The target was a Cyanovirin-N domain-containing protein from Pseudogymnoascus.

Target sequence: MHLKTCALSVALLSGLASAYVPIGYGQQLQNNDQANHWVVWVEGKSACPNSRTLGLLVKSPCGQKFKYDGVEYKLADCDQSNEPKSLVSGGVSWSCKLDHDKINCHSGTHDIVKHGYCK

Starting nanobody sequence: QVQLVESGGGLVQVGGSLRLSCVVSGSVSRIFGMGWYRQAPGKRREMVADIFSDGVTYYAGSVKGRFTISRDNAKKTSYLQMNNVKPEDTGVYYCRLIGAYTYWGQGTQVTVSS

Computed backbone of the complex, before any changes:
């Protein structure tokens, strides 16, 4: 009655070896006179329910850890305007590119202005 | 302090044209986008047009093909050219600036008369 051990081990290893996902980034708008927030999400998926807040736009988003599917990421190489130029995870690095878009969030969630993505 | 100053509002006949201007005064560290929103009495404020720092533009479906947003980066100014106006274009038009903060102007009235 112990036939499940090998299957569970294989599934867990496969899950931990999952490929990195592309990361969208931008700002979530706030009310008048409030600083906007840096946000990230999985590029190609809906940002509004899946975004992570990294802090105020007047501060750097770089070095802030976030996770998707058990994989930890950070934005990196921020310029003088706090714009990130790279994404890093586990010693791997990707370049970020500008790709502006407007994302309408529903149900009392503020809209997101996409800056770009990193992949 | 950052201020947005709108101008160019007023009375315009159906089918006519009007040009709105919004000048940014004060120090803004970075402009990611500028836009125009409008609000009719009893209705929610709605997006009319947005222009981002890379030149990409967006329009509400109701104004696409009739309105054109543009900007002059040297003058820190956004323009909304309103052509072939309709009665439903009546409302208060607000300039919006997206930087590290979101800024709004005080609004300028546009009234389309038949």
């Amino acid at each position: 009655m112990h036939l499940k051990t090998c299957a569970l081990s294989v599934a867990l290893l496969s899950g931990l070896a999952s490929a990195y996902v592309p990361i969208g980034y931008g700002q979530q708008l706030q009310n008048n006179d409030q600083a906007n927030h840096w946000v990230v999400w999985v590029e190609g998926k809906s940002a509004c329910p899946n975004s992570r807040t990294l802090g105020l736009l007047v501060k750097s988003p770089c070095g802030q850890k976030f996770k998707y599917d058990g994989v930890e990421y950070k934005l990196a190489d921020c310029d003088q305007s706090n714009e990130p130029k790279s994404l890093v995870s586990g010693g791997v690095s990707w370049s970020c590119k500008l790709d502006h878009d407007k994302i309408n969030c529903h149900s009392g969630t503020h809209d997101i202005v996409k800056h770009g993505y990193c992949k | 302090q950052v201020q947005l100053v709108e101008s160019g509002g007023g009375l315009v006949q159906v089918g006519g044209s009007l040009r709105l201007s919004c000048v940014v005064s004060g120090s803004v560290s970075r402009i990611f986008g500028m836009g125009w929103y409008r609000q009719a009495p009893g209705k929610r404020r709605e997006m009319v047009a947005d222009i981002f720092s890379d030149g990409v533009t967006y329009y509400a479906g109701s104004v696409k093909g009739r309105f054109t947003i543009s900007r002059d980066n040297a003058k820190k100014t956004s323009y909304l050219q309103m052509n072939n106006v309709k009665p439903e274009d009546t409302g208060v038009y607000y300039c919006r600036l997206i930087g590290a903060y979101t800024y709004w102007g005080q609004g300028t009235q546009v009234t389309v008369s038949s």

Every structure here, and every gain, loss or lack of effect, was estimated by computation rather than measured.

The first step made three substitutions in the binder's CDR2 loop, numbered sequentially along the chain: F to M at position 52, V to I at 56, and Y to F at 58. Together they were expected to help greatly, and they became the running best. The binder shifted on the target. Its Y58 had hydrogen-bonded to target D101 and the H100 backbone, whereas F58 lay against H100, D101, K102 and V113. Binder M52 kept the contact with target V113 but let go of H100, which the binder's I56 now reached. A salt bridge from binder R30 to target E83 was lost. Broader packing may have outweighed the missing polar bonds, though no single substitution could take the credit.

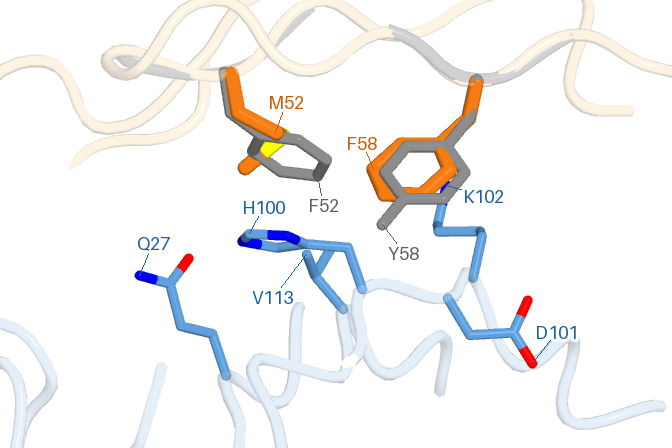
Y to F at position 58 and F to M at 52 near target H100, D101, K102 and V113, with the old binder laid onto the new pose, old side chains gray, new ones orange and target residues blue. These views use one predicted model apiece and draw its polar contacts as dashes; the text goes by what most predictions agree on, which may be fewer bonds.

The next step combined D to A at position 54, I to L at 56, and G to S at 99. This was expected to hurt badly, and it was dropped. Binder D54 had only grazed target H100, and alanine made no lasting contact. Binder L56 touched target L98 as well as H100, while S99 kept the backbone hydrogen bond to target N36. Elsewhere, binder D50 lost its salt bridge to target K102, and F58 came away from target D101 and K102, which may have been the real cost.

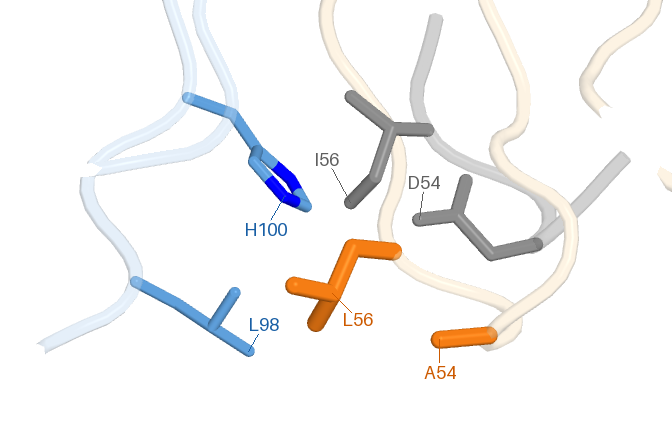
I to L at position 56 and D to A at 54, beside target L98 and H100.

In CDR3, T to A at position 102 was expected to hurt severely. The threonine had hydrogen-bonded to target N36 and the backbone of Q30. With alanine, the binder could not be placed reliably, suggesting that the hydroxyl helped anchor it to this target loop.

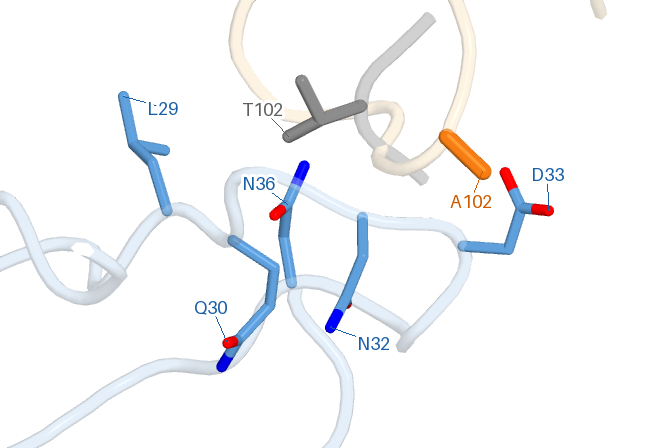
T to A at position 102, overlaid on the earlier pose near target Q30 and N36.

Then came I to Q at position 98, also expected to hurt a great deal. The isoleucine had rested against target L29, and the variant had no trustworthy binding arrangement. A polar amide was probably a poor partner for that leucine.

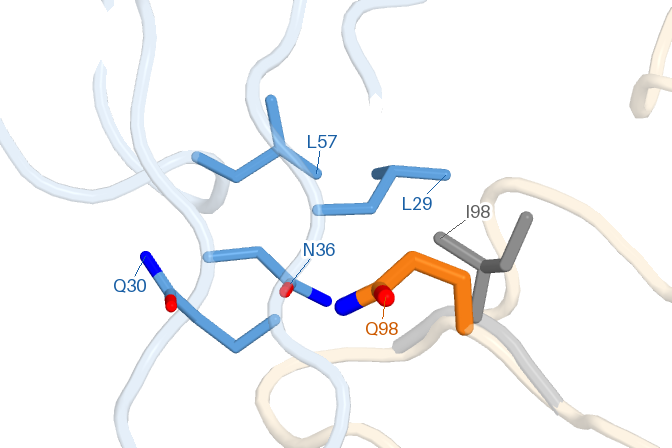
I to Q at position 98, overlaid on the earlier pose near target L29.

Changing Y to F at position 101 was expected to hurt sharply. This CDR3 tyrosine had lain along target D33, Q34 and A35, with its backbone bonded to N36. Phenylalanine removed only the hydroxyl, yet the binder's placement became uncertain. The old contacts did not explain so large a loss.

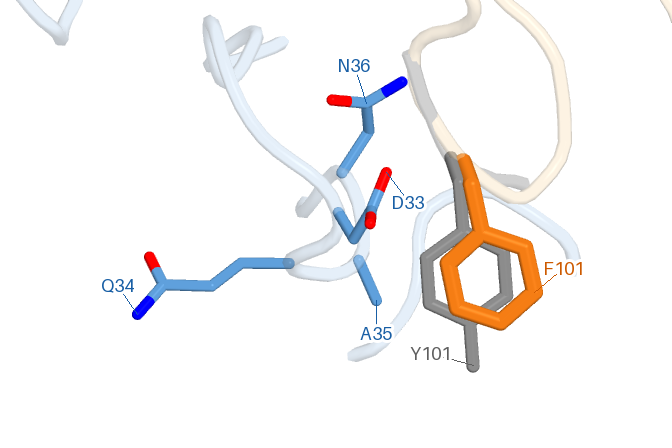
Y to F at position 101, overlaid on the earlier pose beside target D33, Q34, A35 and N36.

Back in CDR2, F to V at position 58 was expected to hurt heavily. The ring had spanned target H100, D101, K102 and V113. No dependable complex emerged with valine, which was presumably too small to cover that surface.

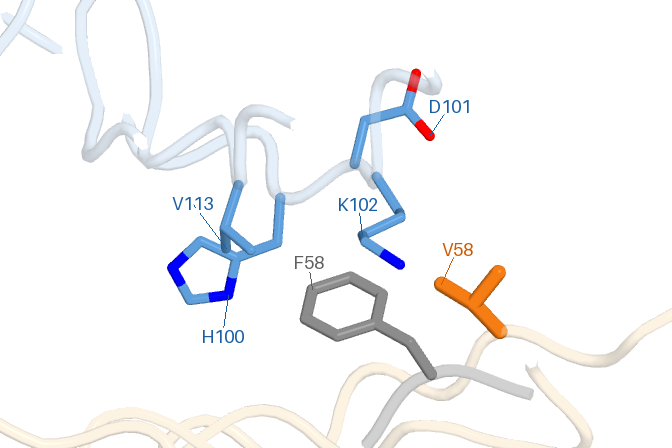
F to V at position 58, with target H100, D101, K102 and V113.

The following step tried F to M at position 32, in CDR1, and was expected to hurt badly. The phenylalanine had sat against target L57 and V58, while the variant found no convincing fit. Methionine is hydrophobic too, so the patch seemed to call for the breadth or rigidity of a ring.

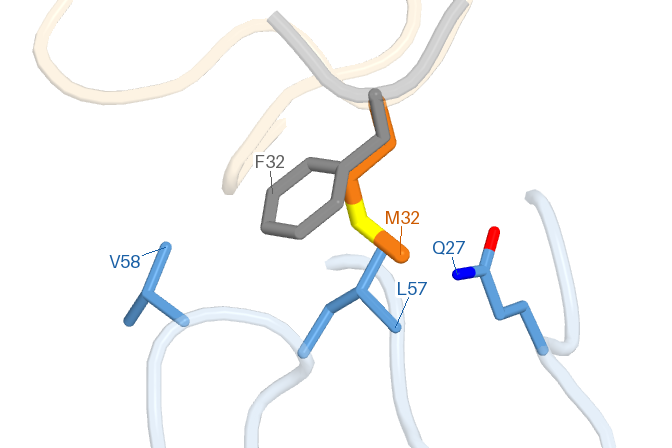
F to M at position 32, overlaid on the earlier pose near target L57 and V58.

M to L at position 52 was expected to hurt greatly, so the running best was still the design from the first step. The methionine had touched target V113, and with leucine the binding geometry was unresolved. A branched side chain may have fitted poorly where a slender, flexible one had lain.

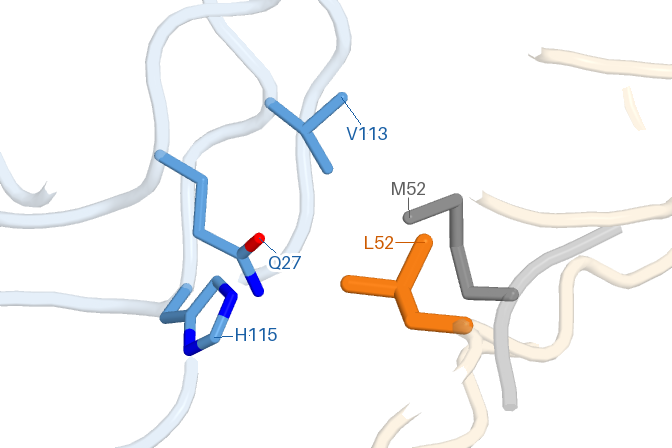
M to L at position 52, with target Q27, V113 and H115.

Next was G to A at position 99, in CDR3. It was expected to help, and it joined the running best. Both residues made the same backbone hydrogen bond to target N36, so the contacts did not account for the gain. One possibility was that alanine, with less backbone freedom than glycine, steadied the loop.

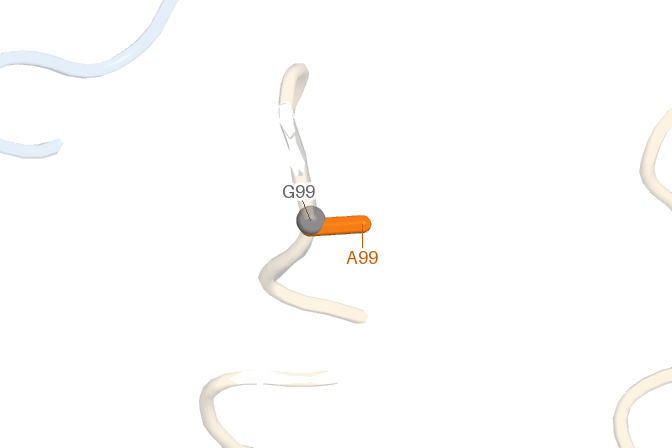
G to A at position 99, with no target residue near enough to draw.

Another step brought together M to Y at position 52, F to Y at 58, and R to W at 96. The set was expected to hurt severely and was discarded. Binder R96 had touched target L29, bonded to the T109 backbone and formed a salt bridge with D111, though it sat near the like charge of K102. In a shifted pose, tryptophan simply leaned on target K102. Both new tyrosines gathered at target H100 and left V113. Losing the arginine's polar links or the packing on V113 could have mattered, but their effects could not be separated.

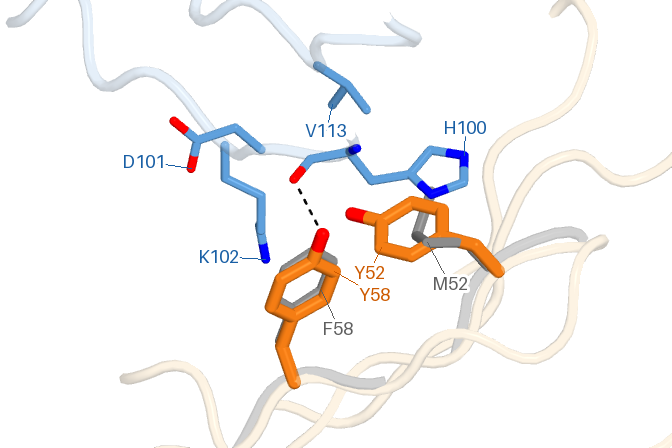
F to Y at position 58 and M to Y at 52, with the old binder laid onto the new pose near target H100, D101, K102 and V113.

On its own, I to T at position 56 was expected to hurt a great deal. Threonine still touched target H100 and even added a hydrogen bond to it, but binder Y37, in the framework, lost its contacts with target T109 and D111. The new bond apparently could not make up for those losses and a smaller nonpolar surface.

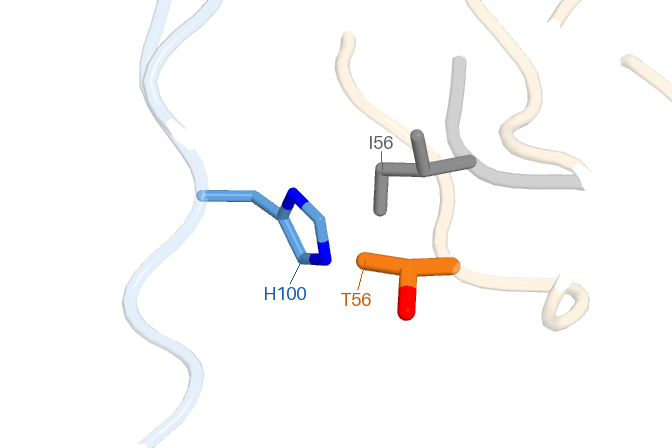
I to T at position 56, beside target H100.

With T to L at position 102, the change was expected to hurt badly. Leucine could not reproduce the threonine's side-chain hydrogen bonds at target Q30 and N36, and no reliable placement was found. A small and a large nonpolar residue had now both fared poorly here, pointing again to the hydroxyl.

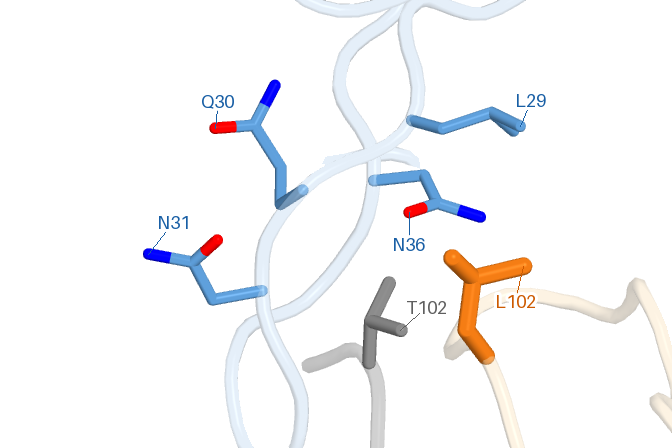
T to L at position 102, with target L29, Q30, N31 and N36.

T to S at position 102 was expected to help, and it was carried into the running best. Serine kept the hydrogen bond to the target's Q30 backbone, gave up the one to N36 and settled against N31. Binder R96 gained its own bond to that Q30 backbone and packed against target T109, although hydrogen bonds from binder Y37 to target D111 and from binder D54 to target H100 disappeared. Keeping the hydroxyl while shedding the methyl may have let CDR3 sit more comfortably.

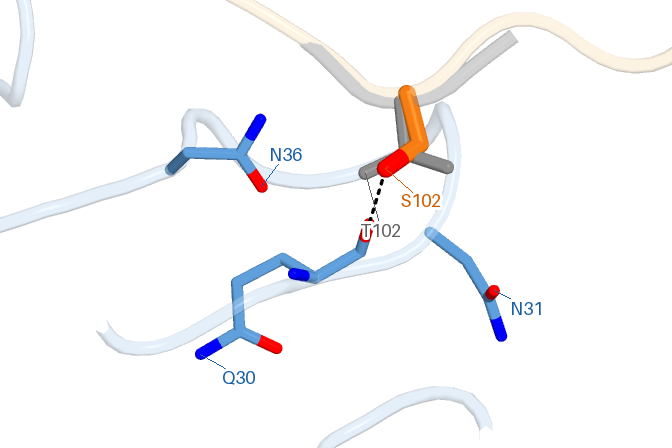
T to S at position 102, with target Q30, N31 and N36.

Tried alone, F to Y at position 58 was expected to make little difference, and the running best kept phenylalanine. Tyrosine still covered target D101, K102 and V113, though no longer H100. Either ring seemed acceptable, which suggested that this exchange alone had not driven the large effects of the earlier combinations.

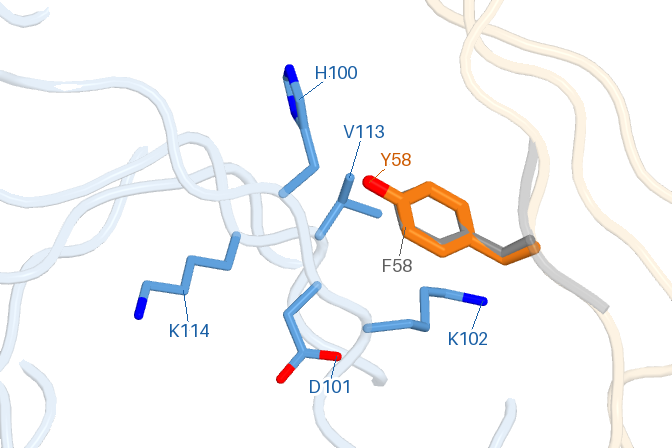
F to Y at position 58, with target H100, D101, K102 and V113.

M to Y at position 52, R to T at 96, and S to P at 102 came as one step, expected to hurt heavily. The original residues had engaged target V113, the L29 to N31 stretch and T109, and the variant could not be positioned with confidence. Proline lacks a hydroxyl, threonine lacks arginine's reach, and tyrosine is bulkier than methionine, so any of them might have contributed.

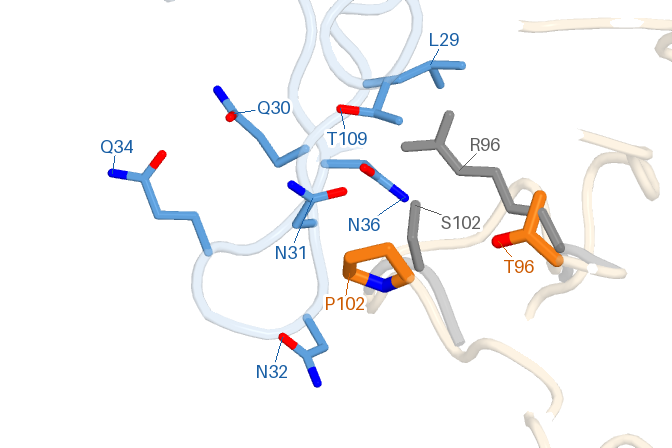
S to P at position 102 and R to T at 96, overlaid on the earlier pose near target L29, Q30, N31 and T109.

The substitution of F to E at position 32 was expected to hurt severely. It replaced the ring that had met target L57 and V58 with a charged group, and left no credible complex. Burying a carboxylate against those nonpolar residues would probably be costly, and like methionine, glutamate offered no flat face.

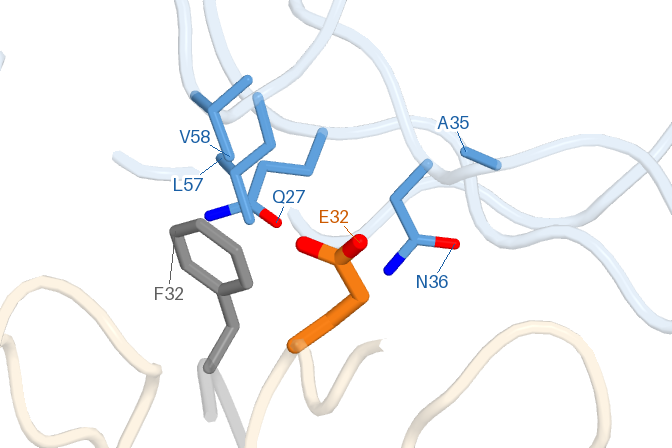
F to E at position 32, with target residues including L57 and V58.

I to G at position 56 was expected to hurt greatly and was not kept. Isoleucine had pressed against target H100, which glycine scarcely reached. Binder Y37 and R44 gained hydrogen bonds to target K102 and S107, respectively, but binder S102 left target N31, and binder D54 approached the like charge of target E83. As with threonine, the likely lesson was that H100 needed a substantial nonpolar neighbour.

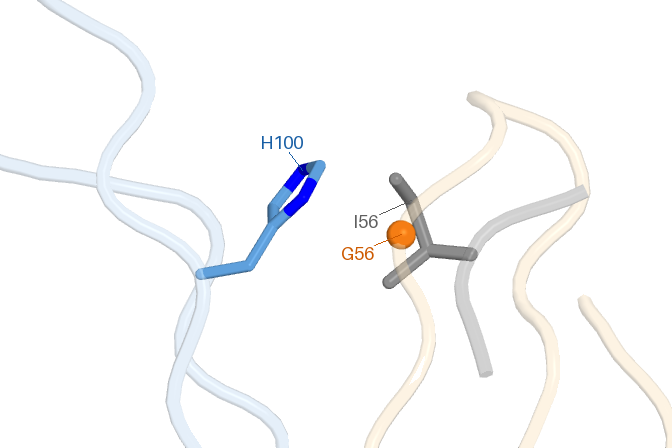
I to G at position 56, beside target H100.

The best design overall carried F to M at position 52, V to I at 56, Y to F at 58, G to A at 99, and T to S at 102. Together these were expected to help greatly relative to the start, and the interface was predicted with confidence.

Final sequence: QVQLVESGGGLVQVGGSLRLSCVVSGSVSRIFGMGWYRQAPGKRREMVADIMSDGITFYAGSVKGRFTISRDNAKKTSYLQMNNVKPEDTGVYYCRLIAAYSYWGQGTQVTVSS

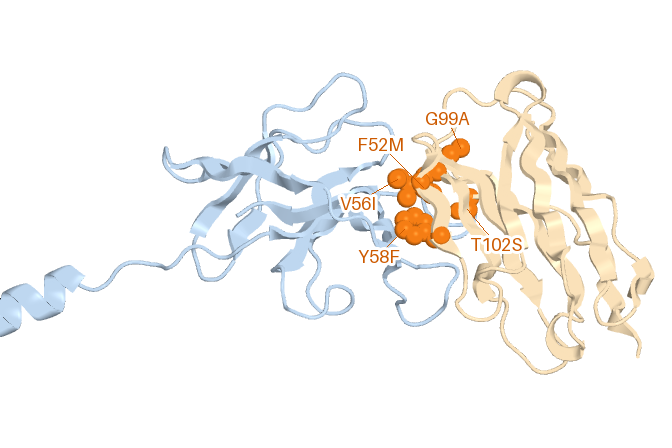
The whole final complex, with the target pale blue, the binder pale orange and the side chains that differ from the start as orange spheres.

For this target, the predictions favored well-fitted nonpolar packing from CDR2: an aromatic ring at binder position 58 across target D101, K102 and V113, methionine at 52 against V113, and isoleucine at 56 against H100. Alongside them, binder D50 paired with target K102. In CDR1, they favored phenylalanine at 32 against target L57 and V58.

In CDR3, they favored isoleucine at 98 on target L29, alanine over glycine at 99, tyrosine at 101 along target Q34 and A35, and a small hydroxyl residue, preferably serine, at 102 for the target's Q30 backbone. The binder's backbone at 99 and 100 held target N36. Binder R96 linked target Q30 and T109, although it was never changed alone.

The predictions disfavored polar or smaller residues at the nonpolar contacts, losing the ring at binder position 32 or 58, and losing the hydroxyl at 101 or 102. Even leucine for methionine at 52 was expected to hurt, and an added hydrogen bond was no assurance of better predicted binding.